Scientist: How does a small protein grip a helical surface where acidic side chains lie beside leucines and aromatic rings, with arginines nearby? That is the problem posed by this site on a bacterial four helix bundle protein.

The target sequence is: MKHRTKQFALRVIRLVESLPKRQTADVLGKQLLRSGTSVGANYRAACRAKSTADFVYKMGIVEEETDESLYWMELLVEAGIMESKKLESLIKEANELLAITVASIKTAKITK

The starting minibinder, 66 residues long, is: SSPRDQASATKQLGFIRRGIRKTRRIIAATEAAPDPNSPPNQDRLNQKRQRLRRKSSVERQLEALQ

Predicted structure:
């Protein structure tokens, strides 16, 4: 997960750098850059959690940031700024990270 | 703003406004739930309110392009 979330952040950075130089792309790109890089940062914090409650809280942030990244990517496609084919693999990775995060939270709550 | 930016902003406003309405509904449902001040519900409310603020900021910026 640490490696995957770091690679996800790097892929988001490359995507944002490839956006067309338009005000609408700049607005959405800034939001995607923030959320996409926060996924890995918060996952690293969750790995250092000092309690189950702390882990669940920090993983909740990972979940929200991953879902928000999906939202901004979907909007980039819906707005016609990016072709869906170019984002397909990154969206798939974000959905997989989201599923792993949700599963980790459920497991942590059960073993509390 | 350019005519191309205006057309793109119009399409995006429809999408973002639907997203704002959905987020507001989630917040309202969580506020109406039993024990809305519990730590899990407070954490959920805080996260959803932050998302609402970010979506609203995008909405305002897109409106400025029309």
């Amino acid at each position: 997960m640490k490696h995957r979330t770091k690679q996800f952040a790097l892929r988001v950075i490359r995507l944002v750098e490839s956006l067309p130089k338009r005000q609408t792309a700049d607005v959405l790109g800034k939001q995607l850059l923030r959320s996409g890089t926060s996924v890995g940062a918060n996952y690293r914090a969750a790995c250092r959690a000092k309690s189950t409650a702390d882990f669940v809280y920090k993983m909740g942030i990972v979940e929200e940031e991953t879902d928000e990244s999906l939202y901004w990517m979907e909007l980039l496609v819906e707005a016609g700024i990016m072709e869906s084919k170019k984002l397909e693999s990154l969206i798939k990775e974000a959905n997989e990270l989201l599923a792993i995060t949700v599963a980790s939270i459920k497991t942590a709550k059960i073993t509390k | 703003s350019s005519p191309r930016d205006q057309a793109s902003a119009t399409k995006q406003l429809g999408f973002i406004r639907r997203g704002i309405r959905k987020t507001r509904r989630i917040i309202a449902a969580t506020e109406a739930a039993p024990d809305p001040n519990s730590p899990p519900n407070q954490d959920r409310l805080n996260q959803k309110r932050q998302r609402l603020r970010r979506k609203s900021s995008v909405e305002r910026q897109l409106e400025a392009l029309q």

Colleague: All the structures and outcomes here are computed predictions, untested by experiment. The binder meets the site with two helices. The first lays Gln12, Phe15 and Ile16 over a patch including the target's Tyr71, Trp72 and Leu75. The second faces the target's acidic Glu64, Asp67 and Glu68, then runs on toward its Val27 and Thr24. Each design is made from, and compared with, the best so far, called the reference.

Scientist: Is the Arg51 to Asp variant predicted to strengthen or weaken binding to the target?

Colleague: Predicted to weaken it greatly. Arg51, on the binder's second helix, forms salt bridges with the target's Glu64 and Asp67 and rests against its Glu68. Aspartate puts a short, negative side chain among those acids, probably turning attraction into repulsion, though the variant has no reliable pose to confirm that. The starting design remains the reference.

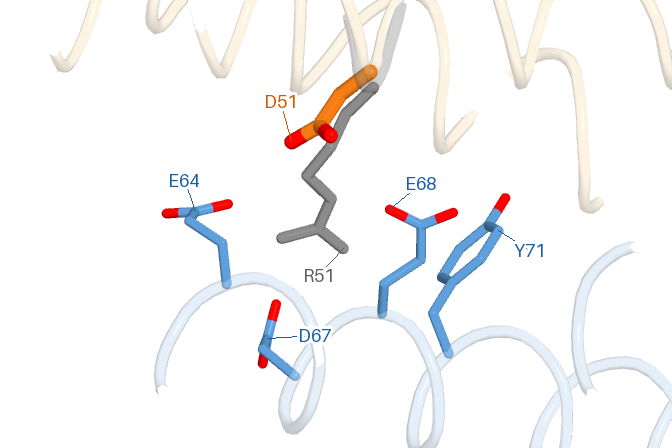
Arg51 to Asp, laid onto the reference pose, with the old side chain gray, the new one orange and target Glu64, Asp67, Glu68 and Tyr71 blue. Dashes in these pictures mark polar contacts in a single prediction; some don't hold up in repeat predictions, and the text doesn't count them.

Scientist: Weaker or stronger: the binder with Ser8 to Tyr and Leu65 to Tyr?

Colleague: Weaker, in the prediction. Ser8, on the first helix, only grazes the target's Thr24, Ala79 and Ile81, while Leu65, near the end of the second, leans on the target's Gln23 and Thr24. The rings may be too bulky, but their placement is uncertain, and neither mutation can be blamed alone. Both are dropped.

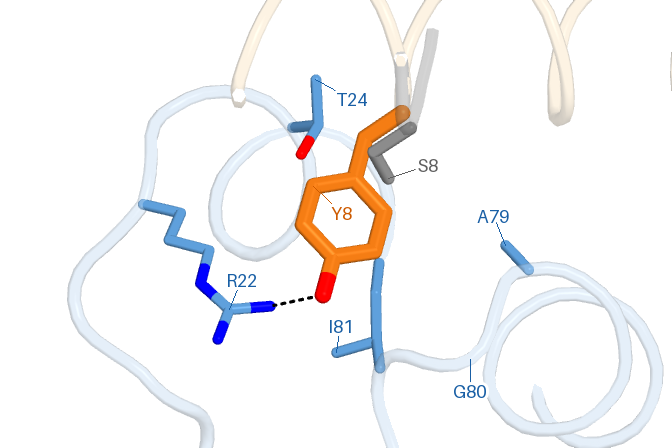
Ser8 to Tyr, with target Arg22, Thr24, Ala79 and Ile81.

Scientist: What does Gln12 to Arg do to the strength of the complex?

Colleague: It is predicted to weaken it. The binder's Gln12 nestles against the target's Thr24, Leu75 and Ala79. No dependable pose emerges with arginine, but a longer, charged side chain plausibly fits poorly in such a largely nonpolar spot. The reference is unchanged.

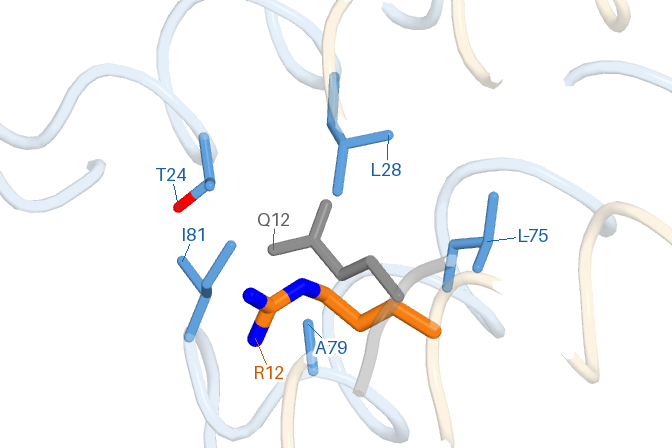
Gln12 to Arg, with target Thr24, Leu28, Leu75 and Ala79.

Scientist: Does Ile16 to Met make this binder stickier to the target?

Colleague: No, it is predicted to be less sticky, so isoleucine stays. Ile16 lies against the rings of the target's Tyr71 and Trp72. Methionine is also hydrophobic, so the stiffer, branched shape of isoleucine may matter, although the variant's contacts are too uncertain to say.

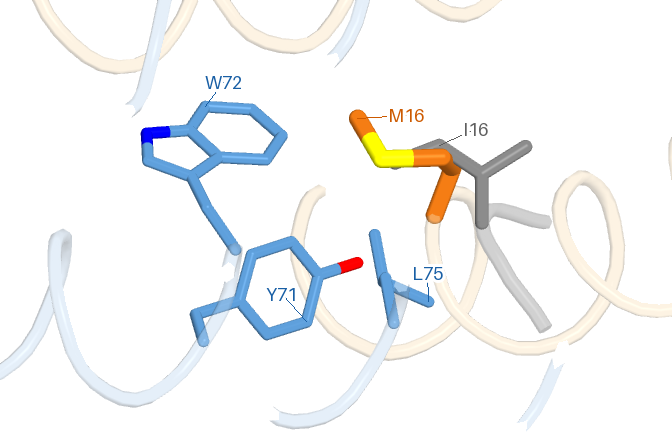
Ile16 to Met, with target Tyr71, Trp72 and Leu75.

Scientist: What's the binding outcome of Leu62 to Lys?

Colleague: A large predicted reduction, and the mutation is left behind. Leu62, late in the second helix, touches the target's Thr24. Lysine may put a charge where a nonpolar surface is preferred, but the variant cannot be placed confidently, and that modest contact hardly explains so large a loss.

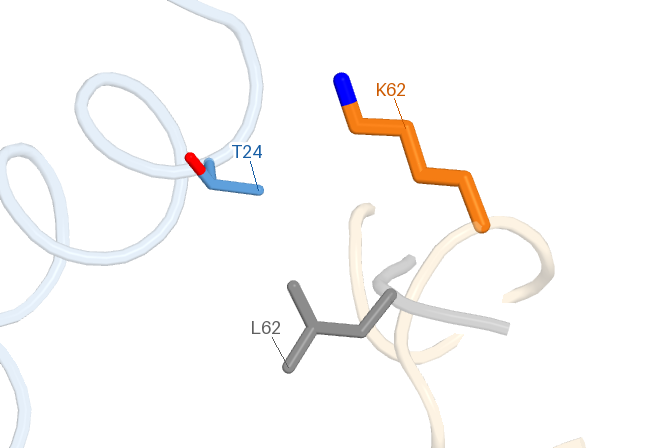
Leu62 to Lys, laid onto the reference pose, with target Thr24.

Scientist: Is the design with Ile16 to Val and Val58 to Ala predicted to bind more strongly or more weakly?

Colleague: Predicted to bind far more weakly, so neither mutation is kept. The binder's Ile16 covers the target's Tyr71 and Trp72, while Val58, on the second helix, meets the target's Val27, Gln31 and that same Trp72. Trimming both probably leaves gaps around the tryptophan. The new pose is unreliable, and the two effects cannot be separated.

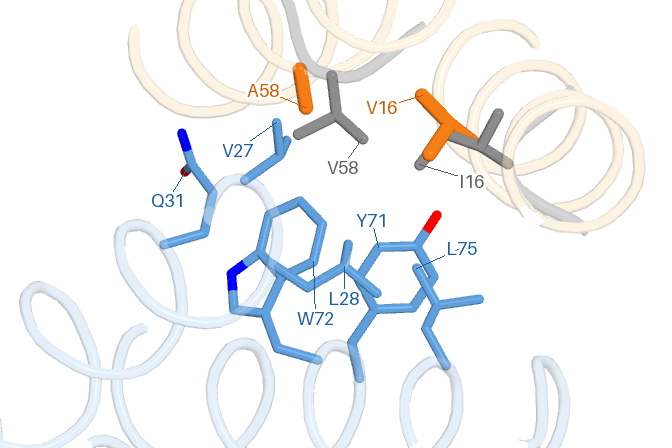
Ile16 to Val and Val58 to Ala, with target Val27, Gln31, Tyr71 and Trp72.

Scientist: Weaker or stronger: the binder with Ser8 to Thr?

Colleague: Much stronger, as modelled. Where serine only brushed the surface, threonine settles against the target's Thr24 and Ile81 and hydrogen bonds to its Arg22. The binder's Asp5 also gains a salt bridge to that arginine. Threonine keeps the hydroxyl and adds a methyl group, apparently enough to fill the space beside these loop residues. This design becomes the reference.

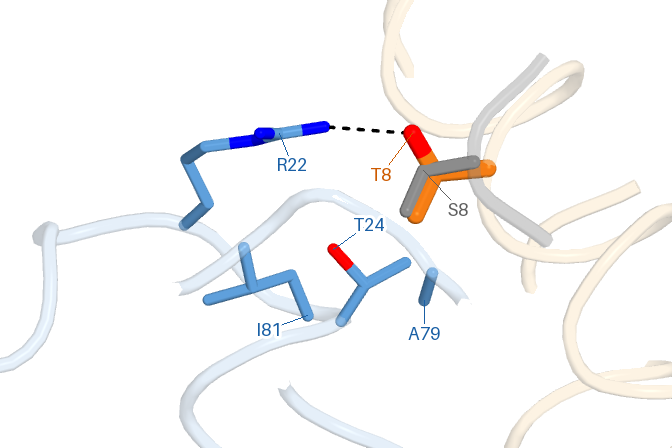
Ser8 to Thr, with target Arg22, Thr24, Ala79 and Ile81.

Scientist: What does Asp5 to Glu do to the strength of the complex?

Colleague: It strengthens it, by the prediction. Asp5, early in the first helix, has only its salt bridge to the target's Arg22. Glutamate keeps that, lies against the target's Arg22 and Thr24, and hydrogen bonds to the backbone of its Gln23 and Thr24 and to the Thr24 side chain. The extra methylene seems to supply the reach. The binder's Gln12 also gains a hydrogen bond to the target's Thr24 backbone and contact with its Leu28. Glu5 joins Thr8 in the reference.

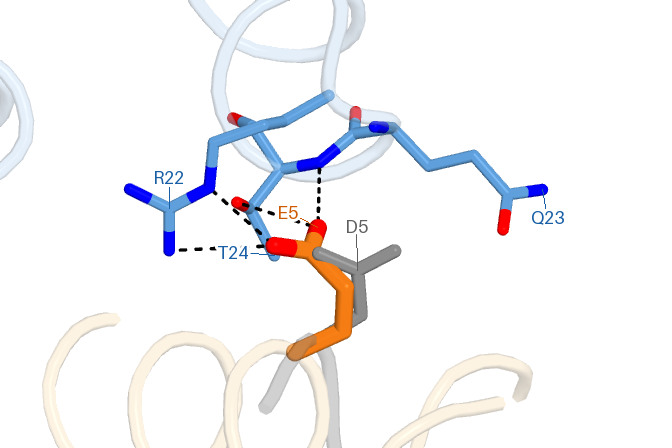
Asp5 to Glu, with target Arg22, Gln23 and Thr24.

Scientist: Does Gln47 to Phe make this binder stickier?

Colleague: No, about equally sticky in the prediction. Gln47, on the second helix, rests on the target's Glu64. The phenyl ring keeps that contact and spreads over the target's Tyr57, Gly60 and Ile61. The contacts don't explain why the extra coverage brings no gain, and glutamine stays.

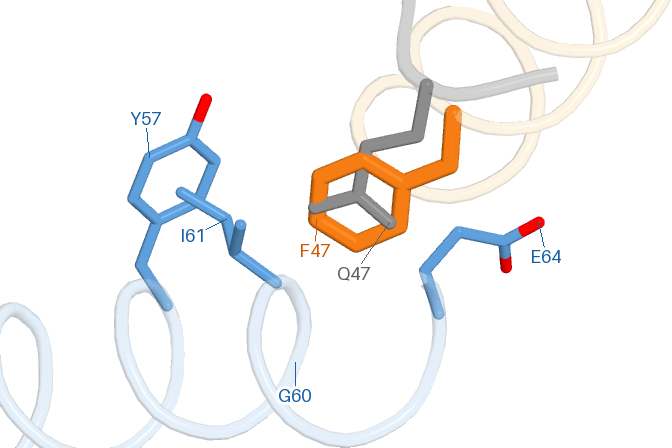
Gln47 to Phe, with target Tyr57, Gly60, Ile61 and Glu64.

Scientist: What's the binding outcome of Thr8 to His?

Colleague: A large computed reduction. Histidine still hydrogen bonds to the target's Arg22 and touches its Thr24, but trades contact with its Ile81 for a hydrogen bond to its Ala79 backbone. Meanwhile the binder's Arg4 and Glu5 lose their hold on Arg22, salt bridge included. The ring probably crowds this corner, which would also fit the earlier design containing Tyr8. Threonine is retained.

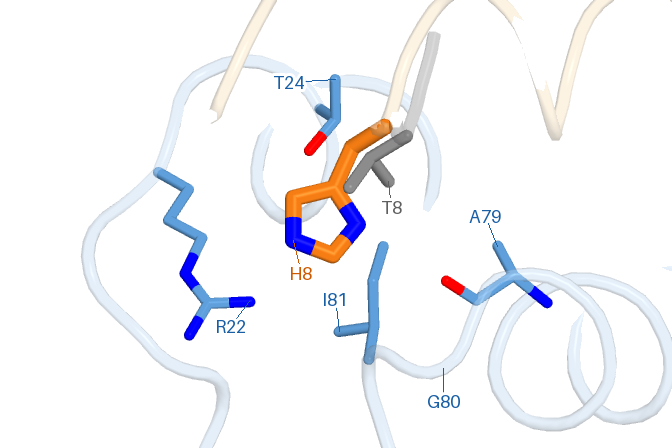
Thr8 to His, with target Arg22, Thr24, Ala79 and Ile81.

Scientist: Is Arg4 to His predicted to strengthen or weaken binding?

Colleague: Predicted to weaken it. Arg4, early in the first helix, lies against the target's Arg22 despite their like charges. Histidine removes that pairing, keeps the contact and adds a hydrogen bond. However, the binder's Glu5 no longer presses on the target's Thr24, and Gln12 loses its hydrogen bond to that residue's backbone. Those losses may outweigh the local relief. Arg4 stays.

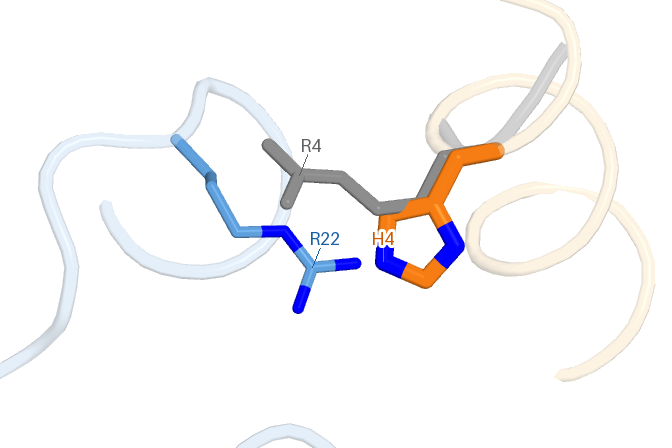
Arg4 to His, with target Arg22.

Scientist: What do Glu5 to Tyr and Gln12 to Thr together do to the strength of the complex?

Colleague: They weaken it sharply, as modelled. Tyrosine replaces glutamate's whole network with a hydrogen bond to the target's Gln23. Thr12 keeps the target's Leu28 but loses its Thr24 and Ala79. The binder's Arg4 contact and Thr8 hydrogen bond with the target's Arg22 vanish too, and gains along the second helix evidently don't compensate. Losing the glutamate is a plausible cause, but this pair doesn't isolate it. Neither is carried forward.

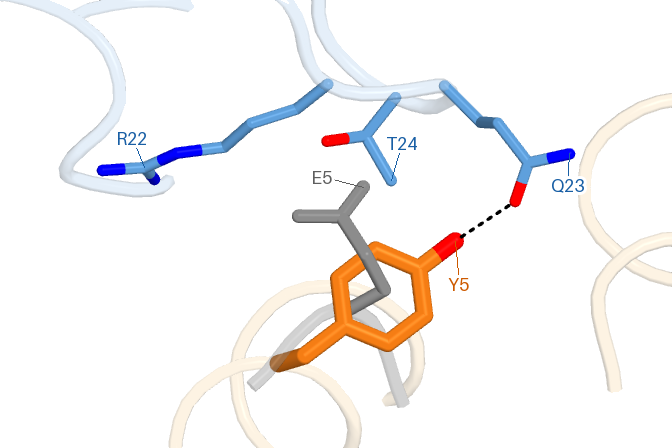
Glu5 to Tyr, with target Arg22, Gln23 and Thr24.

Scientist: Does Lys48 to Gly make this binder stickier?

Colleague: No, it is predicted to be far less sticky. Lys48, on the second helix, forms a salt bridge with the target's Glu64, whereas glycine makes no lasting contact. The binder's Glu5, Gln12 and Arg51 lose contacts as well. Besides removing the charge, glycine may loosen the helix, so the reference keeps its lysine.

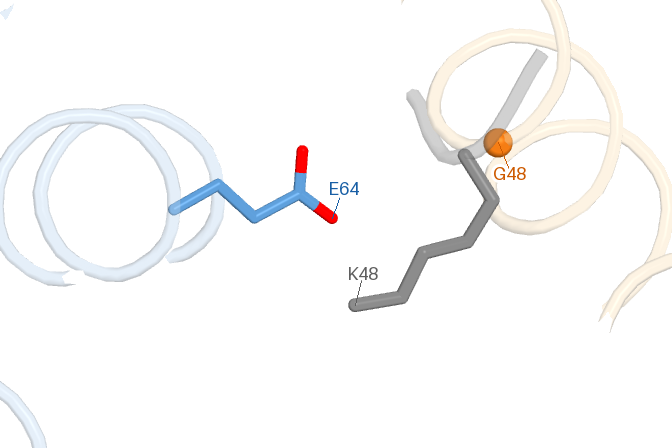
Lys48 to Gly, with target Glu64.

Scientist: What's the binding outcome of Gln12 to Val?

Colleague: No meaningful shift is predicted. Valine touches only the target's Leu28, giving up its Ala79 and Thr24, backbone hydrogen bond included. Elsewhere the changes are mixed: the binder's Ile16 reaches the target's Leu75, and Arg51 gains a salt bridge to the target's Glu68 while easing off its Asp67. Gains and losses seem to cancel, suggesting that position 12 need not be polar. The reference stands.

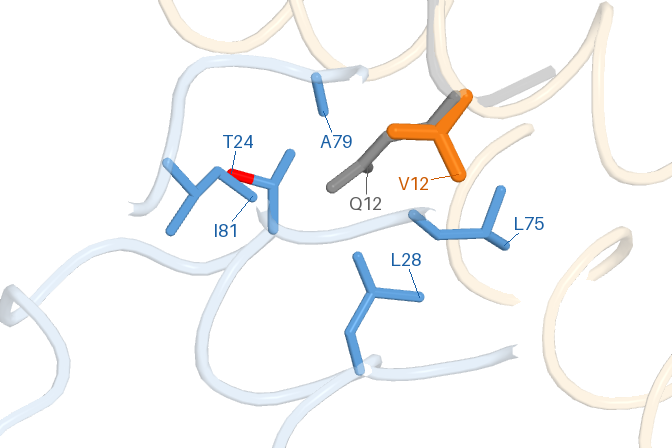
Gln12 to Val, with target Thr24, Leu28, Leu75 and Ala79.

Scientist: Is Arg51 to Gln predicted to strengthen or weaken binding?

Colleague: Predicted to weaken it greatly. Glutamine offers a hydrogen bond to the target's Glu64 in place of salt bridges to its Glu64 and Asp67, and some contacts of the binder's first helix slip too. Since a neutral side chain fares badly just as an acidic one does, the positive charge itself probably matters. Arginine remains.

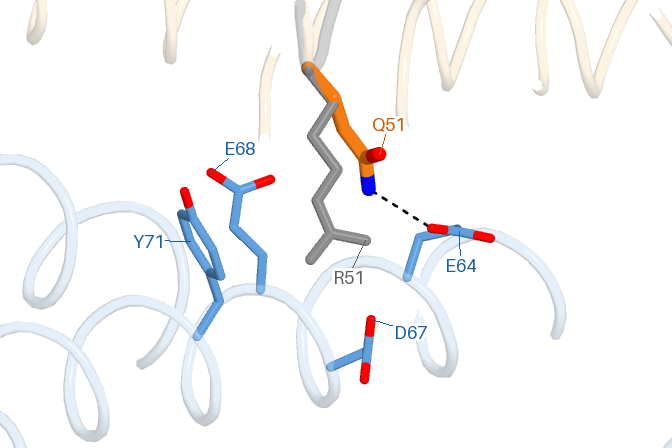
Arg51 to Gln, with target Glu64, Asp67, Glu68 and Tyr71.

Scientist: Weaker or stronger: the binder with Gln12 to Leu and Lys55 to Leu?

Colleague: Stronger, in the prediction, and both enter the reference. Leu12 gives up glutamine's hydrogen bond but keeps the target's Thr24, Leu28 and Ala79 and adds its Leu75, reaching more of this nonpolar patch than valine does. Leu55, on the second helix, lies on the target's Tyr71 as lysine did, without the charge. The binder's Phe15 backbone gains a hydrogen bond to that tyrosine. The binder's Arg51 adds a salt bridge to the target's Glu68 and a hydrogen bond to its Glu64 backbone, while sitting less snugly on its Asp67. Better hydrophobic matching is a reasonable inference, but neither leucine can take the credit alone.

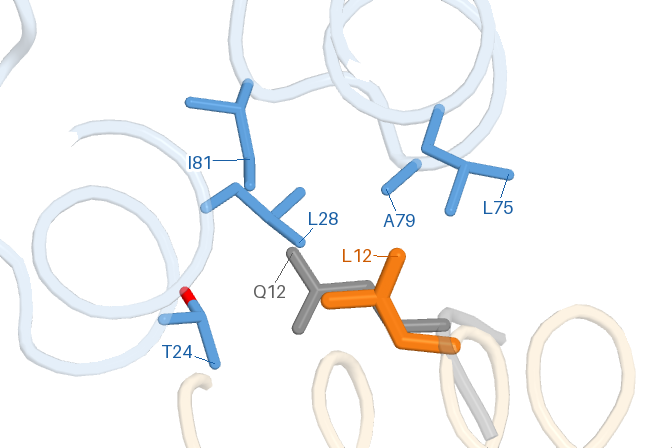
Gln12 to Leu, with target Thr24, Leu28, Leu75 and Ala79.

Scientist: Which design is best overall?

Colleague: That last one, which is predicted to bind far better than the start. It carries Asp5 to Glu, Ser8 to Thr, Gln12 to Leu and Lys55 to Leu.

Its sequence is: SSPREQATATKLLGFIRRGIRKTRRIIAATEAAPDPNSPPNQDRLNQKRQRLRRLSSVERQLEALQ

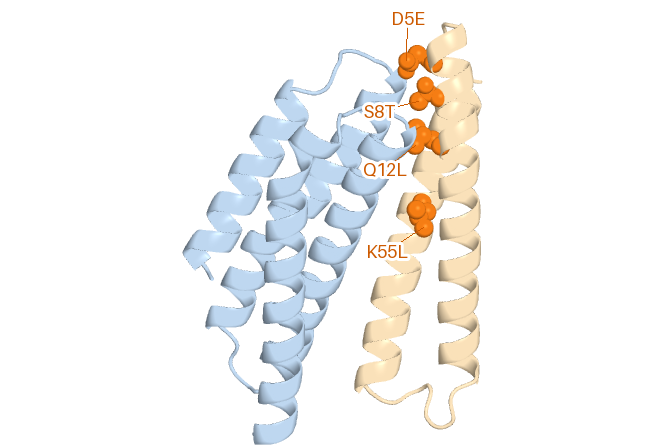
The whole final complex, with the target pale blue, the binder pale orange and the side chains that differ from the start as orange spheres.

Scientist: So what does this target want from a binder?

Colleague: The predictions favor matching three regions. Opposite the target's Glu64, Asp67 and Glu68, they favor long, positive side chains, the binder's Lys48 and Arg51. Around the target's Arg22 and Thr24, they favor glutamate at binder position 5 to reach the backbone, compact threonine at 8, and arginine over histidine at 4. Across the nonpolar patch, they favor the branched, hydrophobic Ile16 and Val58 on the binder, with leucines at 12 and 55 supported only as a pair.

They disfavor removing the positive charge at 48 or 51, introducing one at 12 or 62, putting a ring at 8, and shrinking 16 and 58 together. Extra contact alone, as with phenylalanine at 47, need not improve predicted binding. The favored side chains suit their own patch while leaving their neighbors' key contacts intact.